# Changes to an antibody against ribonuclease VapC

The starting design is an antibody Fv modelled against the helices of ribonuclease VapC and their neighbouring loops and strands.

Starting design: VH: EVQLQQSGAELVKPGASVKLSCTASGFTISNISIHWVKQRPEKGLEWIGRIFLKRGDIKYDPKFQDKATITADTSSNTAYLQLSSLTSEDTAVYYCAGWGINGFLYWGQGTTLTVSS VL: DIQMTQSPASLSASVGETVTITCRASGNLYELLAWYQQKQGKSPQLLVYNAENLRDGVPSRFSGSGSGTQYSLKINSLQPEDFGSYYCQHLDGSSYTFGGGTKLEIK

Target: MNYLLDTNACIALINGKPPAVRAKLQKATDAGAQVFVSSIALFELWYGVAKSSRREFNKKRLEVFLAGPVHPLPFEDVDAELAGAIRADLESIGKPIGAYALLIAGQAMRNKLTLITANLSELARIKALAWADWGKP

Predicted starting complex, target first:
Amino acid sequence: MNYLLDTNACIALINGKPPAVRAKLQKATDAGAQVFVSSIALFELWYGVAKSSRREFNKKRLEVFLAGPVHPLPFEDVDAELAGAIRADLESIGKPIGAYALLIAGQAMRNKLTLITANLSELARIKALAWADWGKP
Amino acid sequence: EVQLQQSGAELVKPGASVKLSCTASGFTISNISIHWVKQRPEKGLEWIGRIFLKRGDIKYDPKFQDKATITADTSSNTAYLQLSSLTSEDTAVYYCAGWGINGFLYWGQGTTLTVSS
Amino acid sequence: DIQMTQSPASLSASVGETVTITCRASGNLYELLAWYQQKQGKSPQLLVYNAENLRDGVPSRFSGSGSGTQYSLKINSLQPEDFGSYYCQHLDGSSYTFGGGTKLEIK
């Protein structure tokens, strides 16, 4: 089973808090799983660095995280097609979700990855999406 | 379980070359960076370099750039450290270590290299 | 280019004592600092990452602290298994400099 990290899962790993997220990543890599970081999450992480009052500090921490056992996952045109369909479906039932969460969900579904997220209130609306919350034991 | 198993002790003559190995089990070696670390009794730990196959990334400490060559082979799940033009200063224990989120989490058992005439 | 100075080089202490090992850097580490324990004849083992975060399974009697150029590892209530060598390490993704080590011996 392979995984895709959302932005908040990445932040939790960078900070080491909560420790459960790091423990779950460790178990996944010990089992030979591949762990990906969405390019959408990477955008949000670099935006956070660029606007930070502690820019060099946050840049260094992000760079160390990206040198770890995680793999950037590019957003491709086939991901866009799937994300667009998901967006239309959710709007048709009056339950839209945030744009970035939607794009990341499209990547996870197209690549058959389990999305690591704590945003269950929105993402549970996408029935075909596999997800897990590594912040919980 | 994740393990790094290193090749056995080596006794070599000055001027020769040696190739030390580090075989991973419990994970695919291309999925993490593999680092090499030198330890002499009174000199502590020295970082030699790293290889991260999935990113095509090989880097050396400048001190070892003309001494060490790091390679890896995904088909055998093995990383290698080749040391050239050996001298007595190369006598040490050599560790391979796997990078795991902000530190070296996985360590091989070490390979003792003795360079002696 | 970062130089790491670890002190003391050796330390004698009794079981039950509290000890502190320090690591001073020539430049700001941005708290990207790890601590390792190495028992005689064994490989190093990660204790602390990001200056203060314990690796899973490390006893809570270990604690890391510090910022900028100065960092410490504190071991409360020493146990027999804590004797060995300790190393700090700066790791910023492109360089991986170790301190000179501290040998912790039983008094």
């Amino acid at each position: 089973m392979n995984y895709l990290l959302d932005t908040n899962a990445c932040i939790a790993l960078i900070n080491g808090k909560p420790p459960a997220v790091r423990a779950k990543l460790q178990k996944a890599t010990d089992a030979g799983a591949q762990v990906f970081v969405s390019s959408i999450a990477l955008f949000e992480l670099w935006y956070g660095v660029a606007k930070s009052s502690r820019r060099e500090f946050n840049k260094k921490r992000l760079e160390v995280f990206l040198a770890g056992p995680v793999h950037p996952l590019p957003f491709e045109d086939v991901d866009a097609e799937l994300a667009g369909a998901i967006r239309a479906d959710l709007e048709s039932i009056g339950k839209p979700i945030g744009a970035y969460a939607l794009l990341i969900a499209g990547q996870a579904m197209r690549n058959k990855l389990t999305l690591i997220t704590a945003n269950l209130s929105e993402l549970a609306r996408i029935k075909a999406l596999a997800w897990a919350d590594w912040g919980k034991p | 379980e994740v393990q790094l198993q290193q090749s056995g002790a080596e006794l070599v003559k000055p001027g020769a070359s040696v190739k030390l190995s580090c075989t991973a089990s419990g994970f695919t070696i291309s999925n993490i960076s593999i680092h090499w670390v030198k330890q002499r009794p009174e000199k502590g730990l020295e970082w030699i370099g790293r290889i991260f196959l999935k990113r095509g990334d090989i880097k050396y400490d400048p001190k070892f750039q003309d001494k060490a060559t790091i390679t890896a082979d995904t088909s055998s799940n093995t990383a290698y450290l080749q040391l050239s033009s050996l001298t007595s200063e190369d006598t040490a224990v050599y560790y391979c270590a796997g990078w795991g989120i902000n530190g070296f989490l996985y360590w091989g058992q070490g390979t003792t290299l003795t360079v002696s005439s | 280019d970062i130089q790491m100075t670890q002190s003391p080089a050796s330390l004698s202490a009794s079981v039950g004592e509290t000890v502190t090992i320090t690591c001073r850097a020539s430049g700001n580490l941005y708290e990207l600092l790890a601590w390792y324990q190495q028992k005689q004849g064994k490989s190093p083992q990660l204790l602390v990452y990001n200056a203060e975060n314990l690796r899973d399974g490390v006893p809570s009697r270990f604690s890391g602290s510090g910022s900028g150029t100065q960092y410490s590892l504190k071991i409360n209530s020493l146990q027999p298994e804590d004797f060995g060598s300790y190393y700090c390490q700066h790791l910023d993704g492109s360089s991986y400099t170790f301190g000179g080590g501290t040998k912790l011996e039983i008094k």

Binder residues are marked HC (heavy chain) or LC (light chain) and numbered sequentially along each chain; unmarked residues are the target's. HC Trp99 and HC Ile101 cover a hydrophobic patch including Leu25, Val64 and Phe65. HC Arg55 reaches the nearby backbone, while CDR-L1 lies along the helix carrying Phe57 and Lys60.

All structures and binding outcomes here are computed by a model, not measured.

## Lysine in place of HC Arg55, phenylalanine in place of HC Trp99

What do a slimmer cation and a smaller ring do?

Prediction: Binding strengthens, and both changes carry forward. HC Lys55 keeps the hydrogen bonds to the backbone of Leu66 and Val70 and adds Gly68, while HC Phe99 extends its packing to Ala67. Either could account for the gain, which comes despite LC Asp92 losing its salt bridge to Lys60.

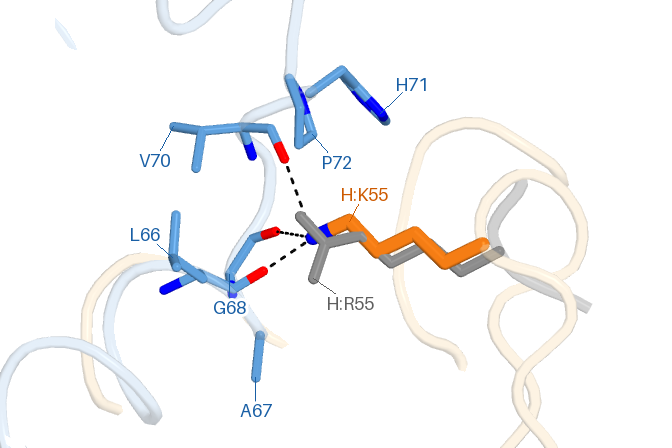
Lysine (orange) in place of HC Arg55 (gray), near the target's Leu66, Gly68 and Val70 (blue). Dashes in these pictures mark polar contacts in a single prediction; the text goes by what most predictions agree on, which may be fewer bonds.

## Asparagine in place of HC Lys55, valine in place of HC Phe99

Can these positions shrink further?

Prediction: The mutant falls far behind the best design so far, with no reliable binding pose. Shorter side chains may reach neither the backbone around Gly68 nor the surface at Val64.

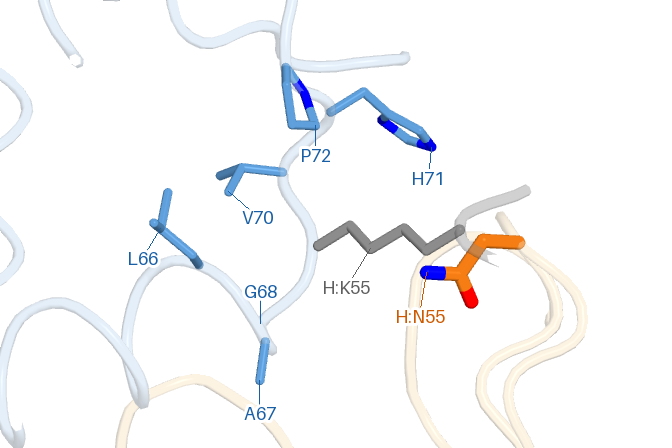
Asparagine in place of HC Lys55, near Leu66, Gly68 and Val70.

## Lysine in place of both LC Tyr30 and LC Tyr96

What if positive charges replace two rings?

Prediction: Binding weakens sharply, and the antibody's placement becomes uncertain. LC Tyr96 only grazes Ala67, so losing LC Tyr30's packing against Glu56, Phe57 and Lys60 seems the likelier cause.

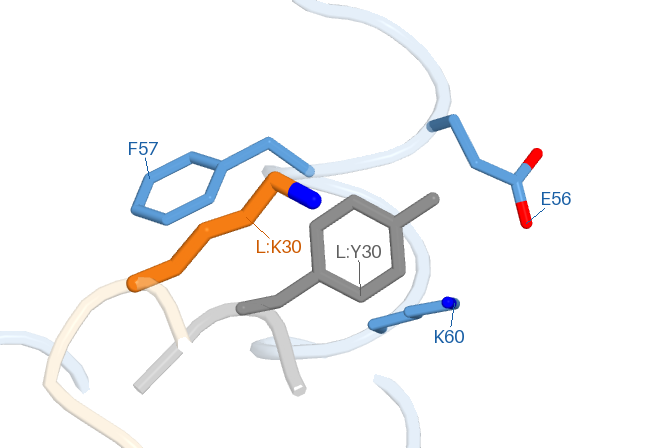
Lysine in place of LC Tyr30, near Glu56, Phe57 and Lys60.

## Valine in place of HC Phe52, asparagine in place of HC Tyr106

How do smaller residues fare in CDR-H2 and CDR-H3?

Prediction: They come out behind. Valine gives up the ring's packing on His71, and asparagine loses tyrosine's contact with Thr29 and hydrogen bond to Asp30. HC Lys55 also lets go of Leu66 and Val70.

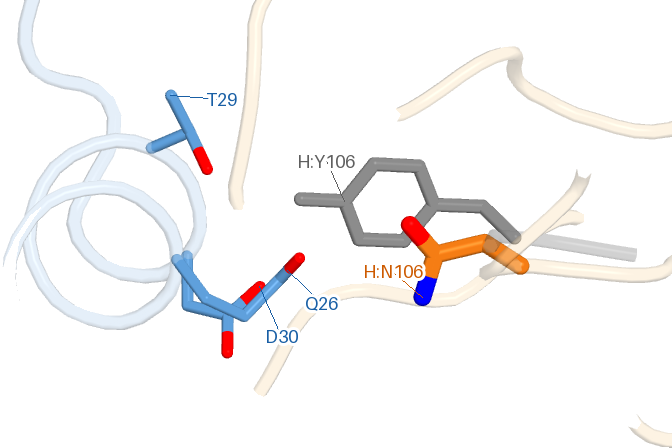
Asparagine in place of HC Tyr106, near Gln26, Thr29 and Asp30.

## Isoleucine in place of both HC Lys55 and HC Tyr106

Does a branched hydrocarbon suit these sites?

Prediction: Binding is much weaker, and no dependable pose emerges. Isoleucine's side chain cannot hydrogen-bond to the target backbone or Asp30, which may explain the loss.

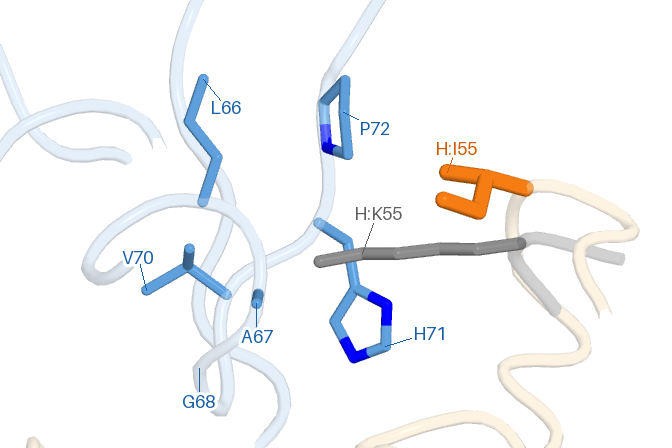
Isoleucine in place of HC Lys55, near Leu66, Gly68 and Val70.

## Glycine in place of HC Phe27, tryptophan in place of LC Tyr49

What follows from removing one ring and enlarging another?

Prediction: Binding hardly shifts, and neither change is kept. HC position 27 skims Gly32 either way. In the framework, LC Trp49 touches Gly16 as well as Arg22, perhaps offset by LC Asn50's lost hydrogen bond to Ile14.

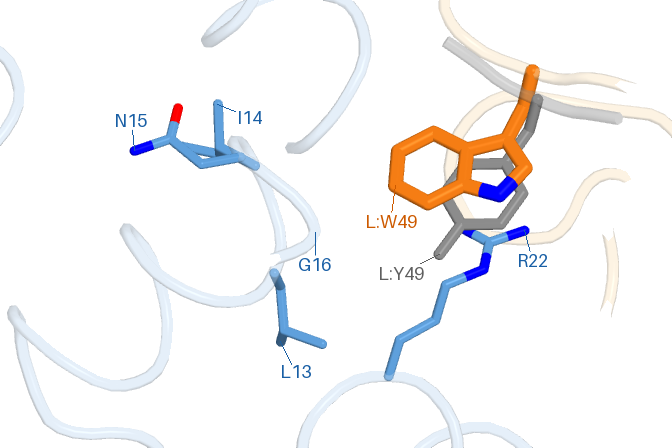
Tryptophan in place of LC Tyr49, near Gly16 and Arg22.

## Tryptophan in place of HC Phe52, isoleucine in place of LC Leu91

Does reshaping these hydrophobic residues matter?

Prediction: The mutant comes out about level and is set aside. HC Trp52 spreads beyond His71 onto Ala67, Gly68 and Pro69, and LC Ile91 firms up a faint contact with Val64. More packing alone apparently offers little here.

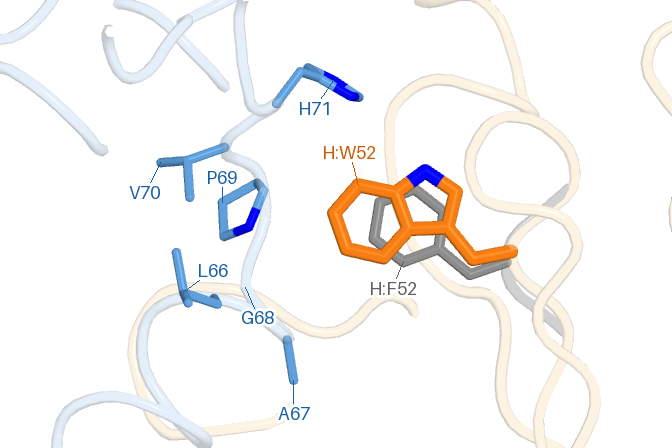
Tryptophan in place of HC Phe52, near Ala67, Pro69 and His71.

## Tryptophan in place of LC Tyr30, lysine in place of LC Tyr49

What do extra bulk and charge bring?

Prediction: A large loss of binding, with no trustworthy pose. Tryptophan may fit poorly where tyrosine rests on Phe57, or lysine may be repelled by Arg22.

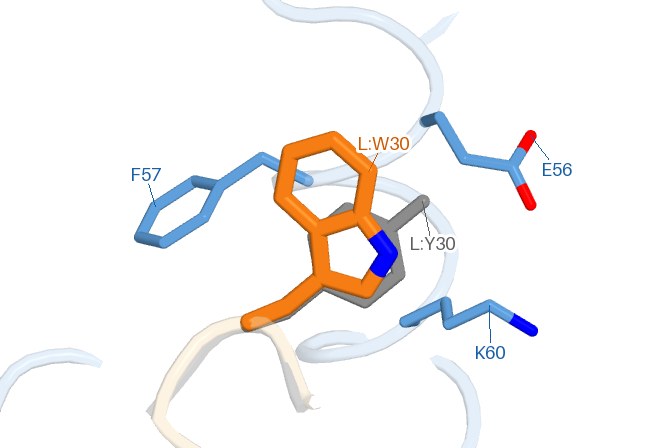
Tryptophan in place of LC Tyr30, near Glu56, Phe57 and Lys60.

## Methionine in place of HC Asn102, alanine in place of LC Gly93

What if CDR-H3 and CDR-L3 become more hydrophobic?

Prediction: This mutant comes out ahead and becomes the best design so far. Where the old residues only brush the target, methionine settles against Val64 and Phe65 and alanine against Glu63, plausibly filling gaps. LC Asp92's salt bridge to Lys60 also returns.

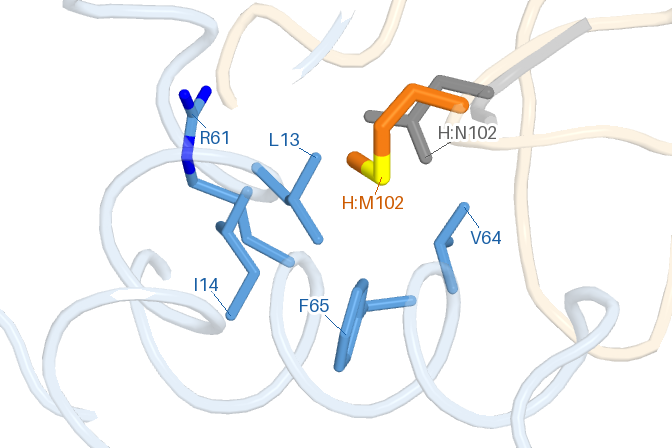
Methionine in place of HC Asn102, near Ile14, Val64 and Phe65.

## Asparagine in place of HC Gly26, threonine in place of HC Met102

How do small polar side chains compare?

Prediction: Binding is about the same, so neither is adopted. HC position 26 stays peripheral. Threonine trades Val64 and Phe65 for Arg22, which gains a hydrogen bond to LC Tyr49 but loses one to HC Ile101. Methionine thus seems replaceable.

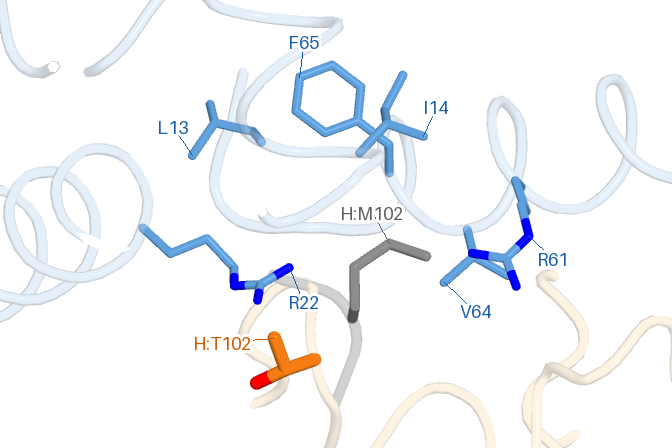
Threonine in place of HC Met102, near Arg22, Val64 and Phe65.

## Arginine in place of HC Lys54, serine in place of LC Ala93

Do close chemical relatives make a difference?

Prediction: Binding is essentially unchanged, and the earlier residues stay. Arginine rests on His71 and serine on Glu63, just as their predecessors do.

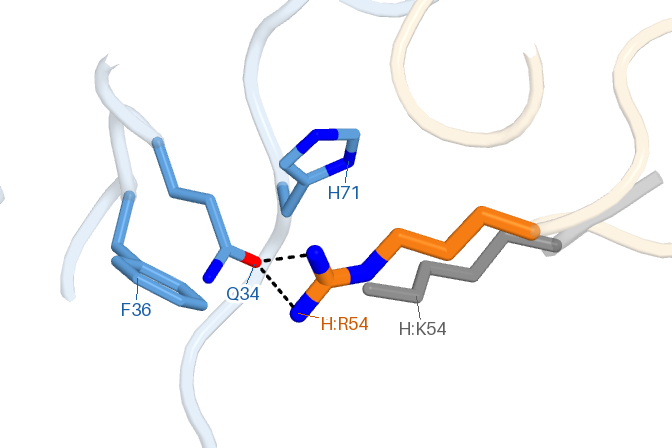
Arginine in place of HC Lys54, near Gln34, Phe36 and His71.

## Asparagine in place of LC Leu32, glycine in place of LC Asp92

What happens when both of these neighbours of Lys60 change?

Prediction: The pair weakens binding greatly. Asparagine hydrogen-bonds to Arg61 and still meets Val64, but leucine's packing on Lys60 disappears, as does the salt bridge. HC Phe99 and HC Met102 also lose hydrophobic contacts, suggesting that the disturbance spreads.

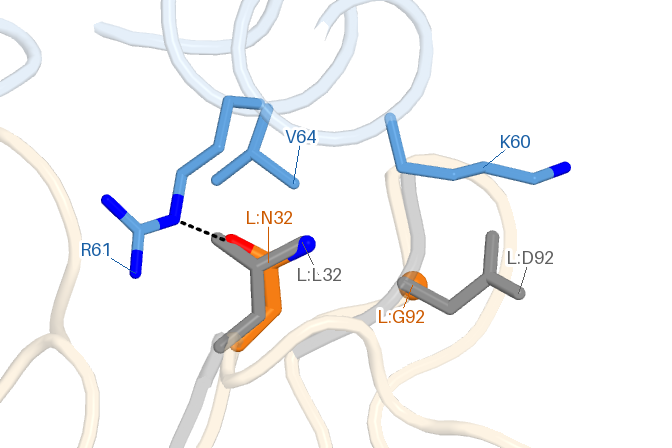
Asparagine in place of LC Leu32 and glycine in place of LC Asp92, near Lys60, Arg61 and Val64.

## Aspartate in place of HC Asn31, glycine in place of LC Glu31

What if one chain gains an acid and the other loses one?

Prediction: The designs roughly tie, and the changes are dropped. Aspartate keeps the backbone hydrogen bond to His71 and adds a bond to Gln34, possibly balancing glutamate's lost contact with Phe57.

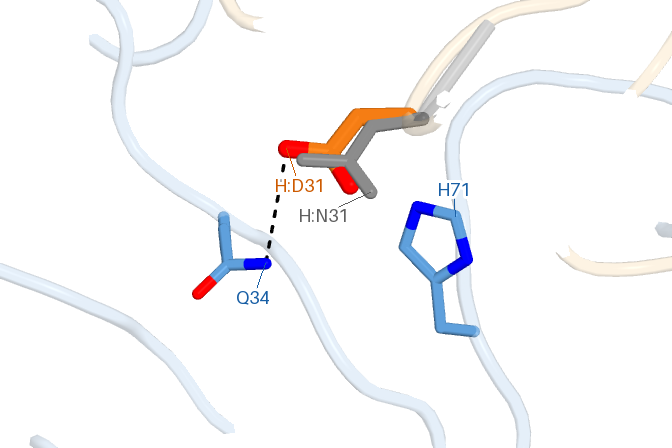
Aspartate in place of HC Asn31, near Gln34 and His71.

## Tyrosine in place of HC Phe52, alanine in place of HC Gly103

What do an added hydroxyl and methyl do?

Prediction: Together they strengthen binding, and both are kept. Tyrosine retains the packing on His71 and hydrogen-bonds to it and to Gly68's backbone, while HC Lys54 gains a bond to Gln34. Alanine makes no lasting target contact, though it might steady CDR-H3.

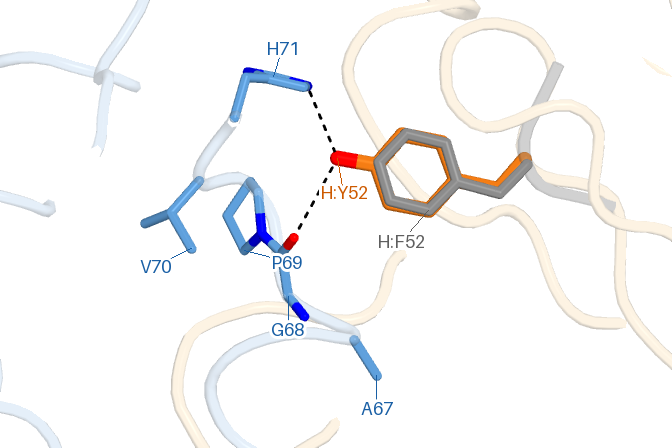
Tyrosine in place of HC Phe52, near Gly68 and His71.

## What does VapC want from a binder?

That last mutant is the best overall, far ahead of the start in the prediction, with a confidently modelled interface. It carries HC Tyr52, HC Lys55, HC Phe99, HC Met102, HC Ala103 and LC Ala93.

Final design: VH: EVQLQQSGAELVKPGASVKLSCTASGFTISNISIHWVKQRPEKGLEWIGRIYLKKGDIKYDPKFQDKATITADTSSNTAYLQLSSLTSEDTAVYYCAGFGIMAFLYWGQGTTLTVSS VL: DIQMTQSPASLSASVGETVTITCRASGNLYELLAWYQQKQGKSPQLLVYNAENLRDGVPSRFSGSGSGTQYSLKINSLQPEDFGSYYCQHLDASSYTFGGGTKLEIK

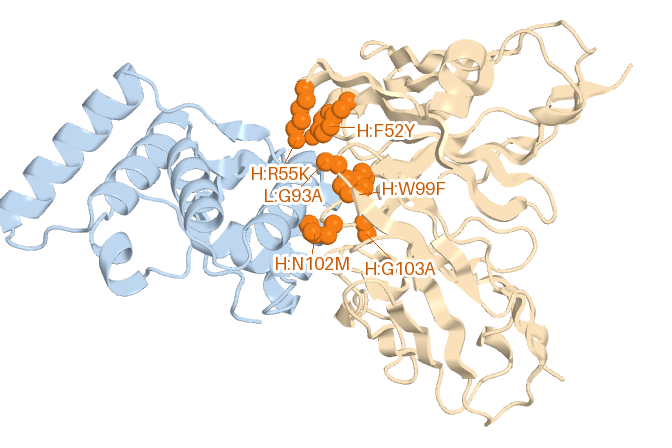
The final complex, with the target pale blue, the binder pale orange and changed side chains as orange spheres.

Because the changes come in pairs, individual roles are inferred. The predictions favor a hydrophobic centre, with HC Phe99, HC Ile101 and HC Met102 over the Val64 and Phe65 patch. Around it, they favor polar groups with enough reach: HC Lys55 and HC Tyr52 for the backbone near Gly68, HC Tyr106 for Asp30, and LC Asp92 for Lys60. LC Tyr30 and LC Leu32 supply aromatic and aliphatic packing along that lysine's helix.

Positions such as HC 26, HC 27 and LC 31 appear tolerant. The predictions argue against shortening the main contact residues, stripping their hydrogen-bonding groups, or putting lysine beside Lys60 or Arg22.